# Side-chain changes at an antibody interface with a DUF721 protein

The target was a DUF721 domain-containing protein from Schleiferiaceae.

Target sequence: MKRKNELSLGEVLQLLKKKYGWGDKMMEVAAKNAWYRILGPVAQNHTINISYERQTLTIHLNSSVLREELWMYKEKLIKAINEEIGQEEIVVKNIVLL

Starting antibody Fv, with heavy and light chains each numbered sequentially: VH: QVQLQQSGADLVRPGASVKLSCTASGFTITDYFMHWVKQRPEQGLEWIGRIEFENGDTKYAPKFQDKATLTADTSSNTAYLQLSSLTSEDTAVYYCGRGMGLDSWGQGTTLTVSS VL: DIVMTQSQKLMSTSVGDRVSITCKASQIIYFFLAWYQQKPGQSPKPLIYLADDRFTGVPDRFTGSGSGTDFTLTINNVQSDDLADYFCLQFHSAPLTFGAGTKLELK

Predicted structure:
Amino acid sequence: MKRKNELSLGEVLQLLKKKYGWGDKMMEVAAKNAWYRILGPVAQNHTINISYERQTLTIHLNSSVLREELWMYKEKLIKAINEEIGQEEIVVKNIVLL
Amino acid sequence: QVQLQQSGADLVRPGASVKLSCTASGFTITDYFMHWVKQRPEQGLEWIGRIEFENGDTKYAPKFQDKATLTADTSSNTAYLQLSSLTSEDTAVYYCGRGMGLDSWGQGTTLTVSS
Amino acid sequence: DIVMTQSQKLMSTSVGDRVSITCKASQIIYFFLAWYQQKPGQSPKPLIYLADDRFTGVPDRFTGSGSGTDFTLTINNVQSDDLADYFCLQFHSAPLTFGAGTKLELK
């Protein structure tokens, strides 16, 4: 059991969301986490880095095969990412695969 | 049109090794994941592994880790499955397939391991 | 390993009927699911990928639905040519795993 006054990162983020609403950094963290959860080991093994700006998630991949196939899945990925985040507003409008 | 042409049926003795081939037409194998699948009537379909030829990255199901070796020859657009130390349990139909979700399949190769 | 469960091994139907074949994943796989048709002596034929997208040339009486863990292949207006085995595949996580299959036969 955790110490009484110690909160995990997830618990801190939920408190900030409840109190202040979501800023750009929280949206960035949520979008990145959704990417890894949806793609699982495939993302972990092939993602070089991710950036988030102006509702666009840019993912650098070390596999051209994966980039080509995920390009075809783009609309399903955007939908799944926003559903995984669970916010009323759209967090990710576009995905760029590099 | 996309096609995967597999090598013909083979009959081999226990303890031997065999190399099955899968030649692609209508696409270049370096542009896709290539998979191998084993089918037996009582055990259904079992994924053996996949290869990504751009970087030579392979992934195997644990039960095939010491049984199977996936390779390719990009100049002939051909993927290979090598099976070692054959036993009667290796008697099956073997399929190759392409893409993350196996969107095209070869016709299958029947392997019979018999003494 | 992700277990794919097709609870119905055999389904009896008549031409013109609507049939629903189910597939359940032991953990969330989002939309990374495909459906295949297989007839005796043939390789699996792709029907649906990404849970609900039909492959080119597949009649629109075949529809896929579901996401997460519960998936359904629906065949409307069953034809005699639709009598086959039907398998699901998850391709979210290695090892890739198949359902045990559902055989569709004429009653």

All structures and effects on binding described here were predicted computationally, not measured in a laboratory.

## The contacts at target His46 and Ile38

The first step, heavy Asp57Glu, ranked about the same as the starting design, which remained the parent sequence. The aspartate, in CDR-H2, only grazed target His46, and glutamate did likewise. Extending the negative charge by one methylene group produced no firmer contact.

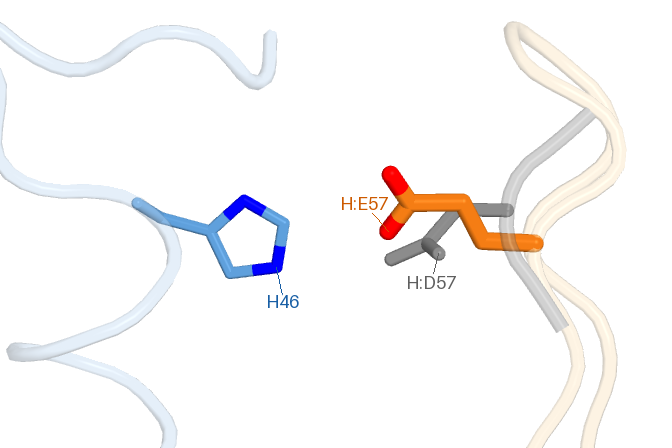
Heavy Asp57Glu beside target His46, with the old side chain in gray, the new one in orange and the target residue in blue. In every panel, a dashed line is a polar contact in that particular model; the text follows the consensus of the predictions, so the two can differ.

Light Tyr30Ile gave a far poorer predicted binder and was discarded. In the parent sequence, this CDR-L1 tyrosine lay against the helical target residues Arg37, Ile38 and Glu84 and formed a hydrogen bond with Glu84. The mutant could not be placed reliably on the target, so its contacts were unknown. Isoleucine is hydrophobic but lacks the reach, flat ring and hydroxyl of tyrosine, which suggested that hydrophobicity alone was insufficient at this partly charged patch.

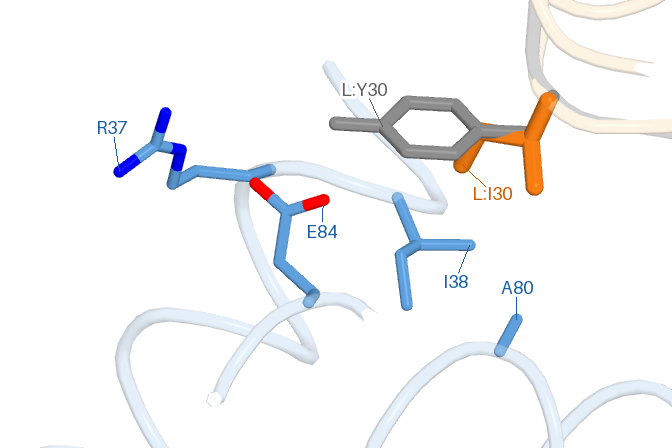
Light Tyr30Ile, overlaid on the parent pose, with target Arg37, Ile38, Ala80 and Glu84.

Light His92Asn, in CDR-L3, ranked worse and was also set aside. Both histidine and asparagine formed a hydrogen bond to the backbone of target Ile38, so the contacts did not explain the decline.

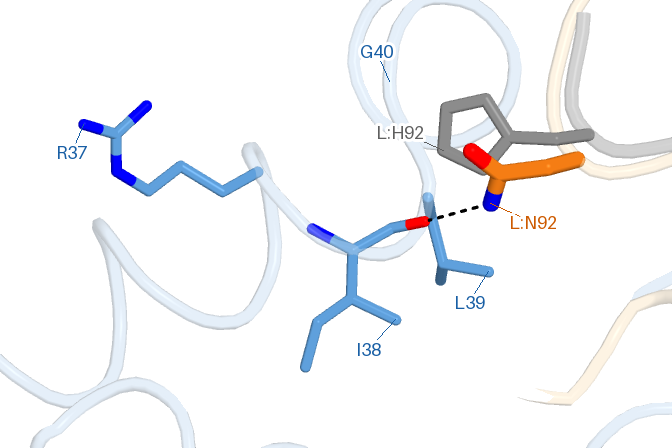
Light His92Asn with target Arg37, Ile38, Leu39 and Gly40.

Heavy Asp57Asn left the ranking essentially unchanged and was not adopted. Like aspartate, the neutral amide made only a glancing contact with target His46. Together with the glutamate result, this implied that neither the charge nor the exact length of the side chain mattered much in the starting design.

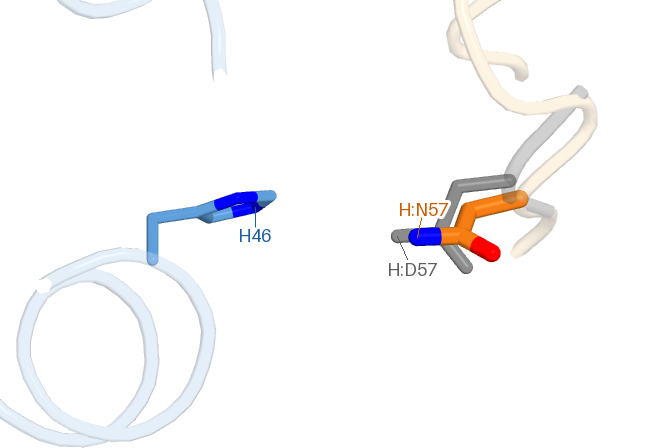
Heavy Asp57Asn beside target His46.

## The surface around target Glu69 and Ser63

Heavy Gly99Ser produced a better predicted binder, which became the parent sequence. This CDR-H3 position brushed target Glu69 both before and after the mutation, so no new contact accounted for the gain. Serine allows fewer backbone conformations than glycine and may have steadied the loop, whose next residue, heavy Met100, rested on target Leu66, Glu69 and Tyr73.

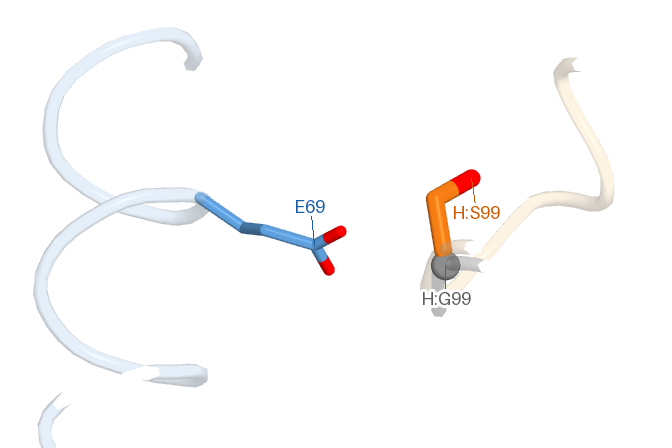
Heavy Gly99Ser near target Glu69.

The next step, heavy Asn55Ile + heavy Thr58Ile + light His92Gln, ranked better, and all three mutations were carried forward. In CDR-H2, heavy Asn55 had only skimmed target His46, Asn62 and Ser63, whereas isoleucine settled against all three. Heavy position 58 had no persistent target contact with either side chain, and light Gln92 preserved the hydrogen bond to the backbone of target Ile38.

Elsewhere, heavy Glu52 gained a hydrogen bond to target His46. Light Tyr49 came to lie against target Tyr73 and hydrogen-bonded to it, while light Phe91 lost its contact with that ring. The closer fit of heavy Ile55 against the target loop was a plausible contributor, but the gain could not be assigned to any one mutation.

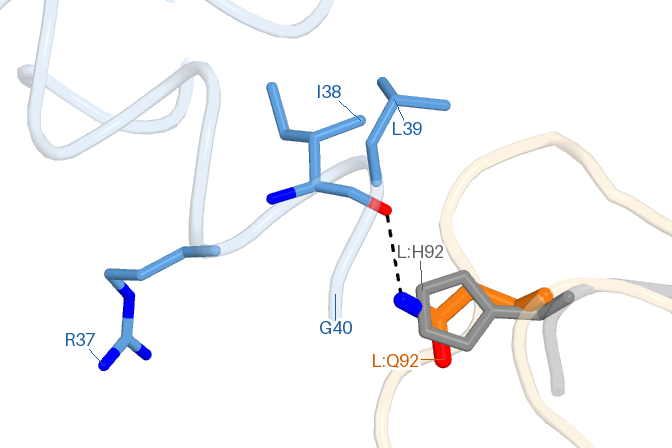
Light His92Gln with target Arg37, Ile38, Leu39 and Gly40.

Heavy Tyr32Phe + heavy Glu54Thr + heavy Ile55Ser ranked about level with the parent sequence, which was retained. Heavy position 32, in CDR-H1, stayed at the fringe of target Val65 and Glu69. Heavy Glu54 had rested on target Ser63 and Ser64, with hydrogen bonds to the Ser64 side chain and the backbone of Ser64 and Val65; the shorter threonine scarcely reached these residues. Serine at heavy position 55 likewise gave up the close fit of isoleucine against target His46, Asn62 and Ser63.

Meanwhile, heavy Asp57 closed on target His46 and replaced heavy Glu52 as its hydrogen-bond partner, and heavy Glu52 gained contact with target Val65. This rearrangement may have offset the losses.

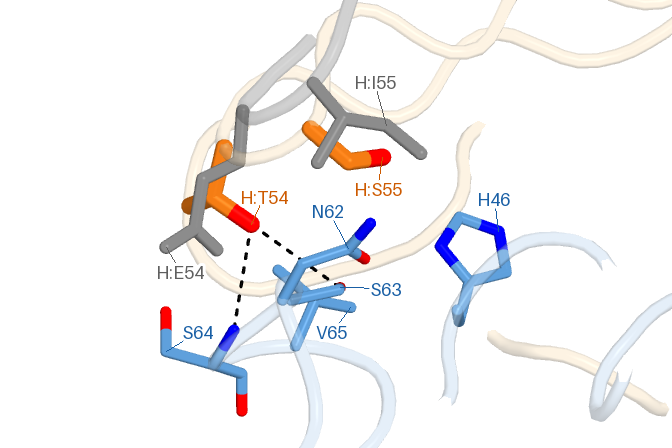
Heavy Glu54Thr + heavy Ile55Ser with target His46, Asn62, Ser63, Ser64 and Val65.

With heavy Glu52Leu, the design was a better predicted binder and became the new parent sequence. The CDR-H2 glutamate had formed hydrogen bonds with target His46 and Ser63, and leucine exchanged these for a nonpolar contact with target Val65. Both polar target residues found other partners, Ser63 in heavy Glu54 and His46 in heavy Asp57. Heavy Glu54 also gained contact with target Val65, although heavy Ile55 no longer lay against target His46. The likely advantage was that leucine covered a hydrophobic side chain without the cost of partly burying a charge, while its neighbours supplied the hydrogen bonds.

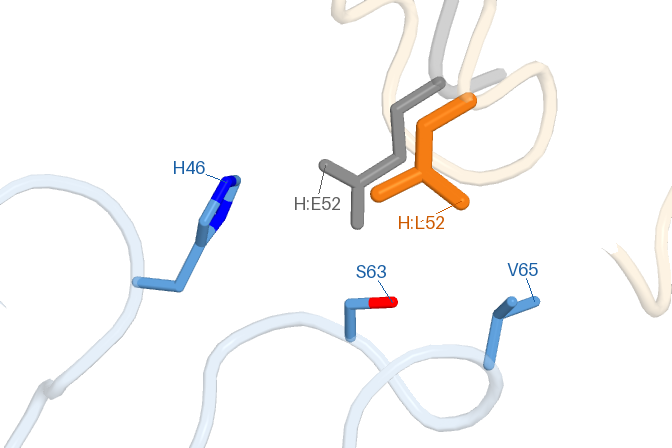
Heavy Glu52Leu with target His46, Ser63 and Val65.

## The light-chain loops along the target helices

Light Ser93His made no appreciable difference to the ranking and was not kept. The CDR-L3 serine had been in marginal contact with target Pro41, and histidine sat more fully against it. Aromatic rings often pair well with proline, but this added contact brought no predicted benefit.

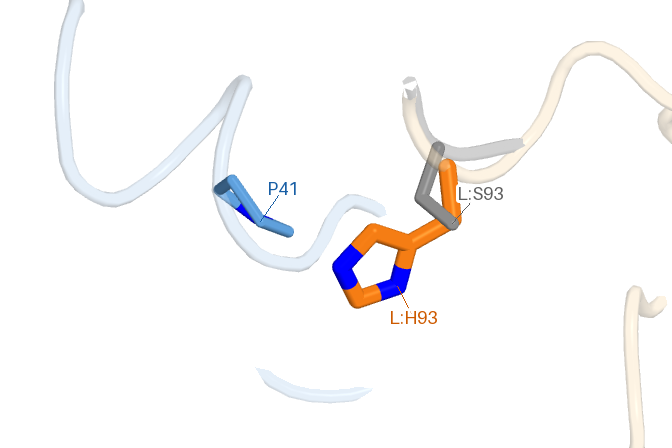
Light Ser93His beside target Pro41.

Light Phe31Glu ranked far worse, and the parent sequence stood. The CDR-L1 phenylalanine had covered a helical patch formed by target Tyr73, Lys76, Leu77 and Ala80. No dependable binding geometry emerged for the mutant. Although target Lys76 offered a positive charge, the patch was mostly nonpolar, so glutamate probably both removed a well-fitting ring and introduced a carboxylate that was costly to bury.

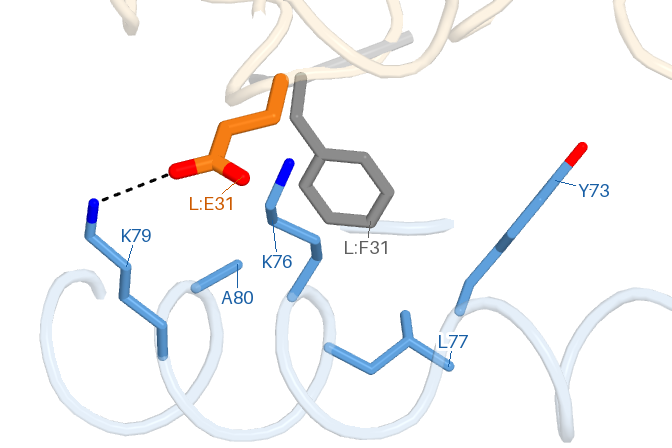
Light Phe31Glu with target Tyr73, Lys76, Leu77, Lys79 and Ala80.

Light Phe55His was neither a better nor a poorer predicted binder, and phenylalanine was retained. Neither side chain at this CDR-L2 position engaged the target consistently, which probably explained the tolerance.

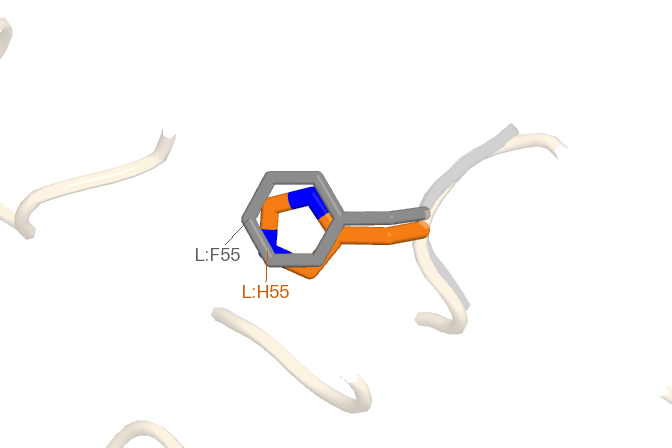
Light Phe55His, with no target residue near enough to be drawn.

The combination light Tyr30Ser + light Leu50Asn + light Asp53Glu ranked worse and was rejected. Light Ser30 still met target Ile38 but lost the tyrosine's contacts with target Arg37 and Glu84, including the hydrogen bond. In CDR-L2, light Asn50 lay against target Tyr73 and Lys76 as leucine had, though with a more polar surface. Light Glu53 kept the salt bridge to target Lys76 and added close contact with it. Heavy Met100 and light Phe91 both lost contact with target Tyr73.

Reduced coverage at light position 30 and around target Tyr73 could each have contributed. The penalty was smaller than for light Tyr30Ile in the starting design, so side-chain size alone was unlikely to explain both results.

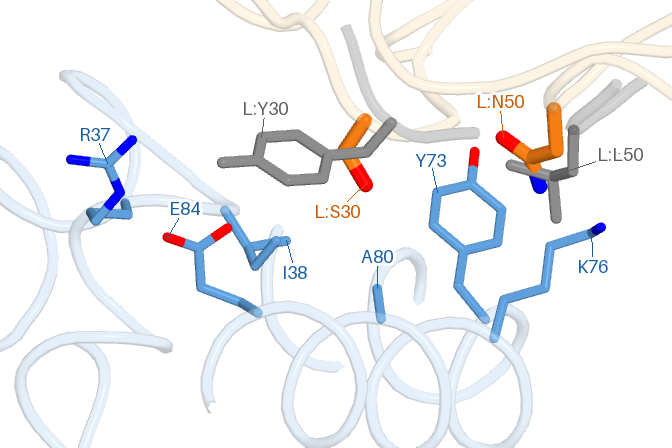
Light Tyr30Ser + light Leu50Asn with target Arg37, Ile38, Tyr73, Lys76, Ala80 and Glu84.

## The residues surrounding target Tyr73

Heavy Met100Leu ranked on a par with the parent sequence and was not carried forward. Leucine lost the contacts that methionine had made with target Leu66, Glu69 and Tyr73, but the hydrogen bond from its own backbone to target Glu69 survived. The methionine side chain therefore seemed to contribute less than its contacts suggested.

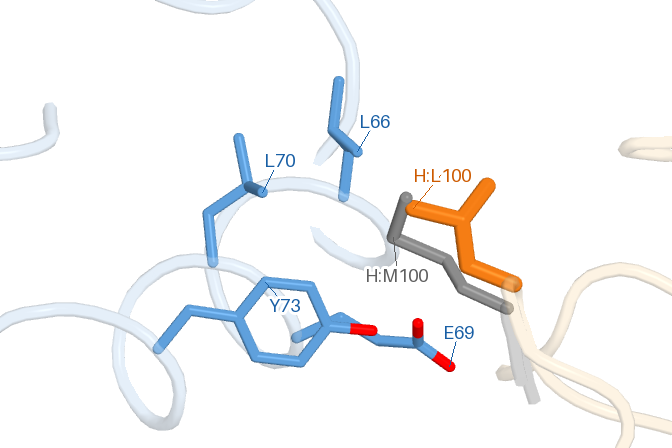
Heavy Met100Leu with target Leu66, Glu69, Leu70 and Tyr73.

Light Tyr30His + light Phe32Val + light Tyr49Phe yielded a far poorer predicted binder and was discarded. In the parent sequence, light Tyr30 spanned target Arg37, Ile38 and Glu84, and light Phe32 lay across target Ile38, Leu39 and Tyr73. The framework residue light Tyr49 also touched target Tyr73 and hydrogen-bonded to it. The mutant's placement was too uncertain for contacts to be assigned. Shrinking two CDR-L1 side chains and removing the framework hydroxyl may have undermined this aromatic cluster, although the individual effects could not be separated.

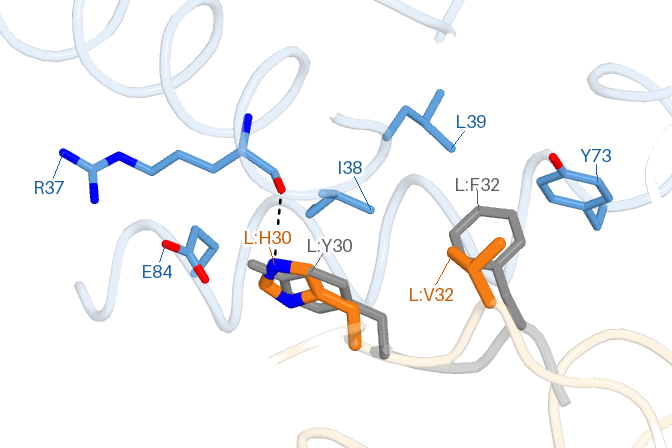
Light Tyr30His + light Phe32Val with target Arg37, Ile38, Leu39, Tyr73 and Glu84.

## The heavy chain at target His46 and Val65

Heavy Arg50Thr ranked much as the parent sequence did and was not adopted. The CDR-H2 arginine had only just reached target His46, and threonine made no lasting target contact. The long, positively charged side chain apparently added little to predicted binding.

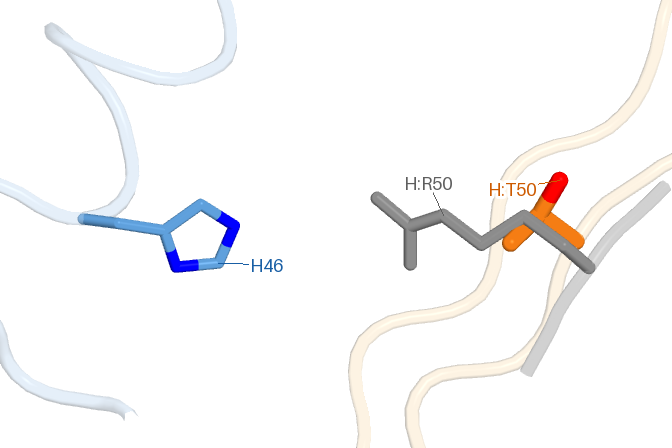
Heavy Arg50Thr near target His46.

Heavy Leu52Tyr + heavy Glu54His + heavy Ser99Tyr ranked far worse, leaving the parent sequence in place. Heavy Tyr52 gave up the leucine's contact with target Val65 and lay instead against target His46 and Ser63, hydrogen-bonding to the latter. Heavy His54 retained none of the glutamate's interactions with target Ser63, Ser64 and Val65. Heavy Tyr99 pressed against target Glu69, which serine had only brushed.

The effects spread to neighbouring residues. Heavy Phe33 lost target Val65 and Leu66, and heavy Met100 lost its backbone hydrogen bond to target Glu69. New contacts joined heavy Tyr32 to target Val65 and heavy Met100 to target Val42, and the backbone of light Leu50 hydrogen-bonded to target Lys76. The bulkier residues may together have shifted the heavy chain into a less favourable position. Loss of heavy Glu54 was not necessarily the cause, since an earlier combination had tolerated threonine there.

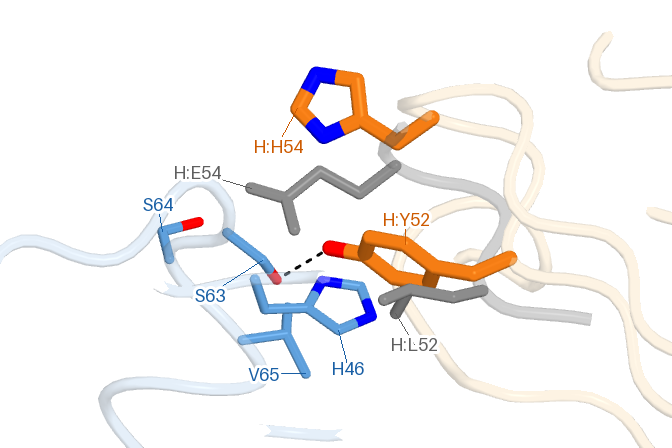
Heavy Glu54His + heavy Leu52Tyr with target His46, Ser63, Ser64 and Val65.

## The interface as a whole

The best design carried heavy Glu52Leu + heavy Asn55Ile + heavy Thr58Ile + heavy Gly99Ser + light His92Gln. It ranked far better than the starting design, and its interface was predicted with confidence.

Final sequence: VH: QVQLQQSGADLVRPGASVKLSCTASGFTITDYFMHWVKQRPEQGLEWIGRILFEIGDIKYAPKFQDKATLTADTSSNTAYLQLSSLTSEDTAVYYCGRSMGLDSWGQGTTLTVSS VL: DIVMTQSQKLMSTSVGDRVSITCKASQIIYFFLAWYQQKPGQSPKPLIYLADDRFTGVPDRFTGSGSGTDFTLTINNVQSDDLADYFCLQFQSAPLTFGAGTKLELK

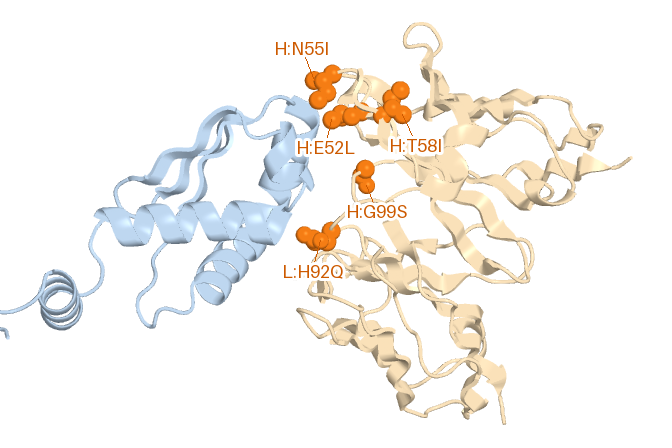
The whole final complex, with the target in pale blue, the binder in pale orange and the side chains that differ from the start as orange spheres.

On the light chain, the predictions favoured aromatic side chains against the target helices: light Tyr30 at target Arg37, Ile38 and Glu84, and light Phe31 over target Tyr73, Lys76, Leu77 and Ala80. Light Phe32, Tyr49, Leu50 and Phe91 surrounded target Tyr73, and the acidic light Asp52 and Asp53 paired with target Lys76, although none of these was tested alone. At light position 92, histidine was preferred to asparagine, while glutamine was supported only as part of a combination.

On the heavy chain, the predictions favoured leucine at position 52, covering target Val65 alongside heavy Phe33, and serine over glycine at position 99. Heavy Glu54 and Asp57 supplied hydrogen bonds, and heavy Ile55 and Met100 supplied nonpolar surface, but each could be replaced without penalty in at least one setting. The changes to avoid, according to the predictions, were replacing the CDR-L1 aromatic residues with smaller or charged ones and introducing bulky rings together at heavy positions 52, 54 and 99.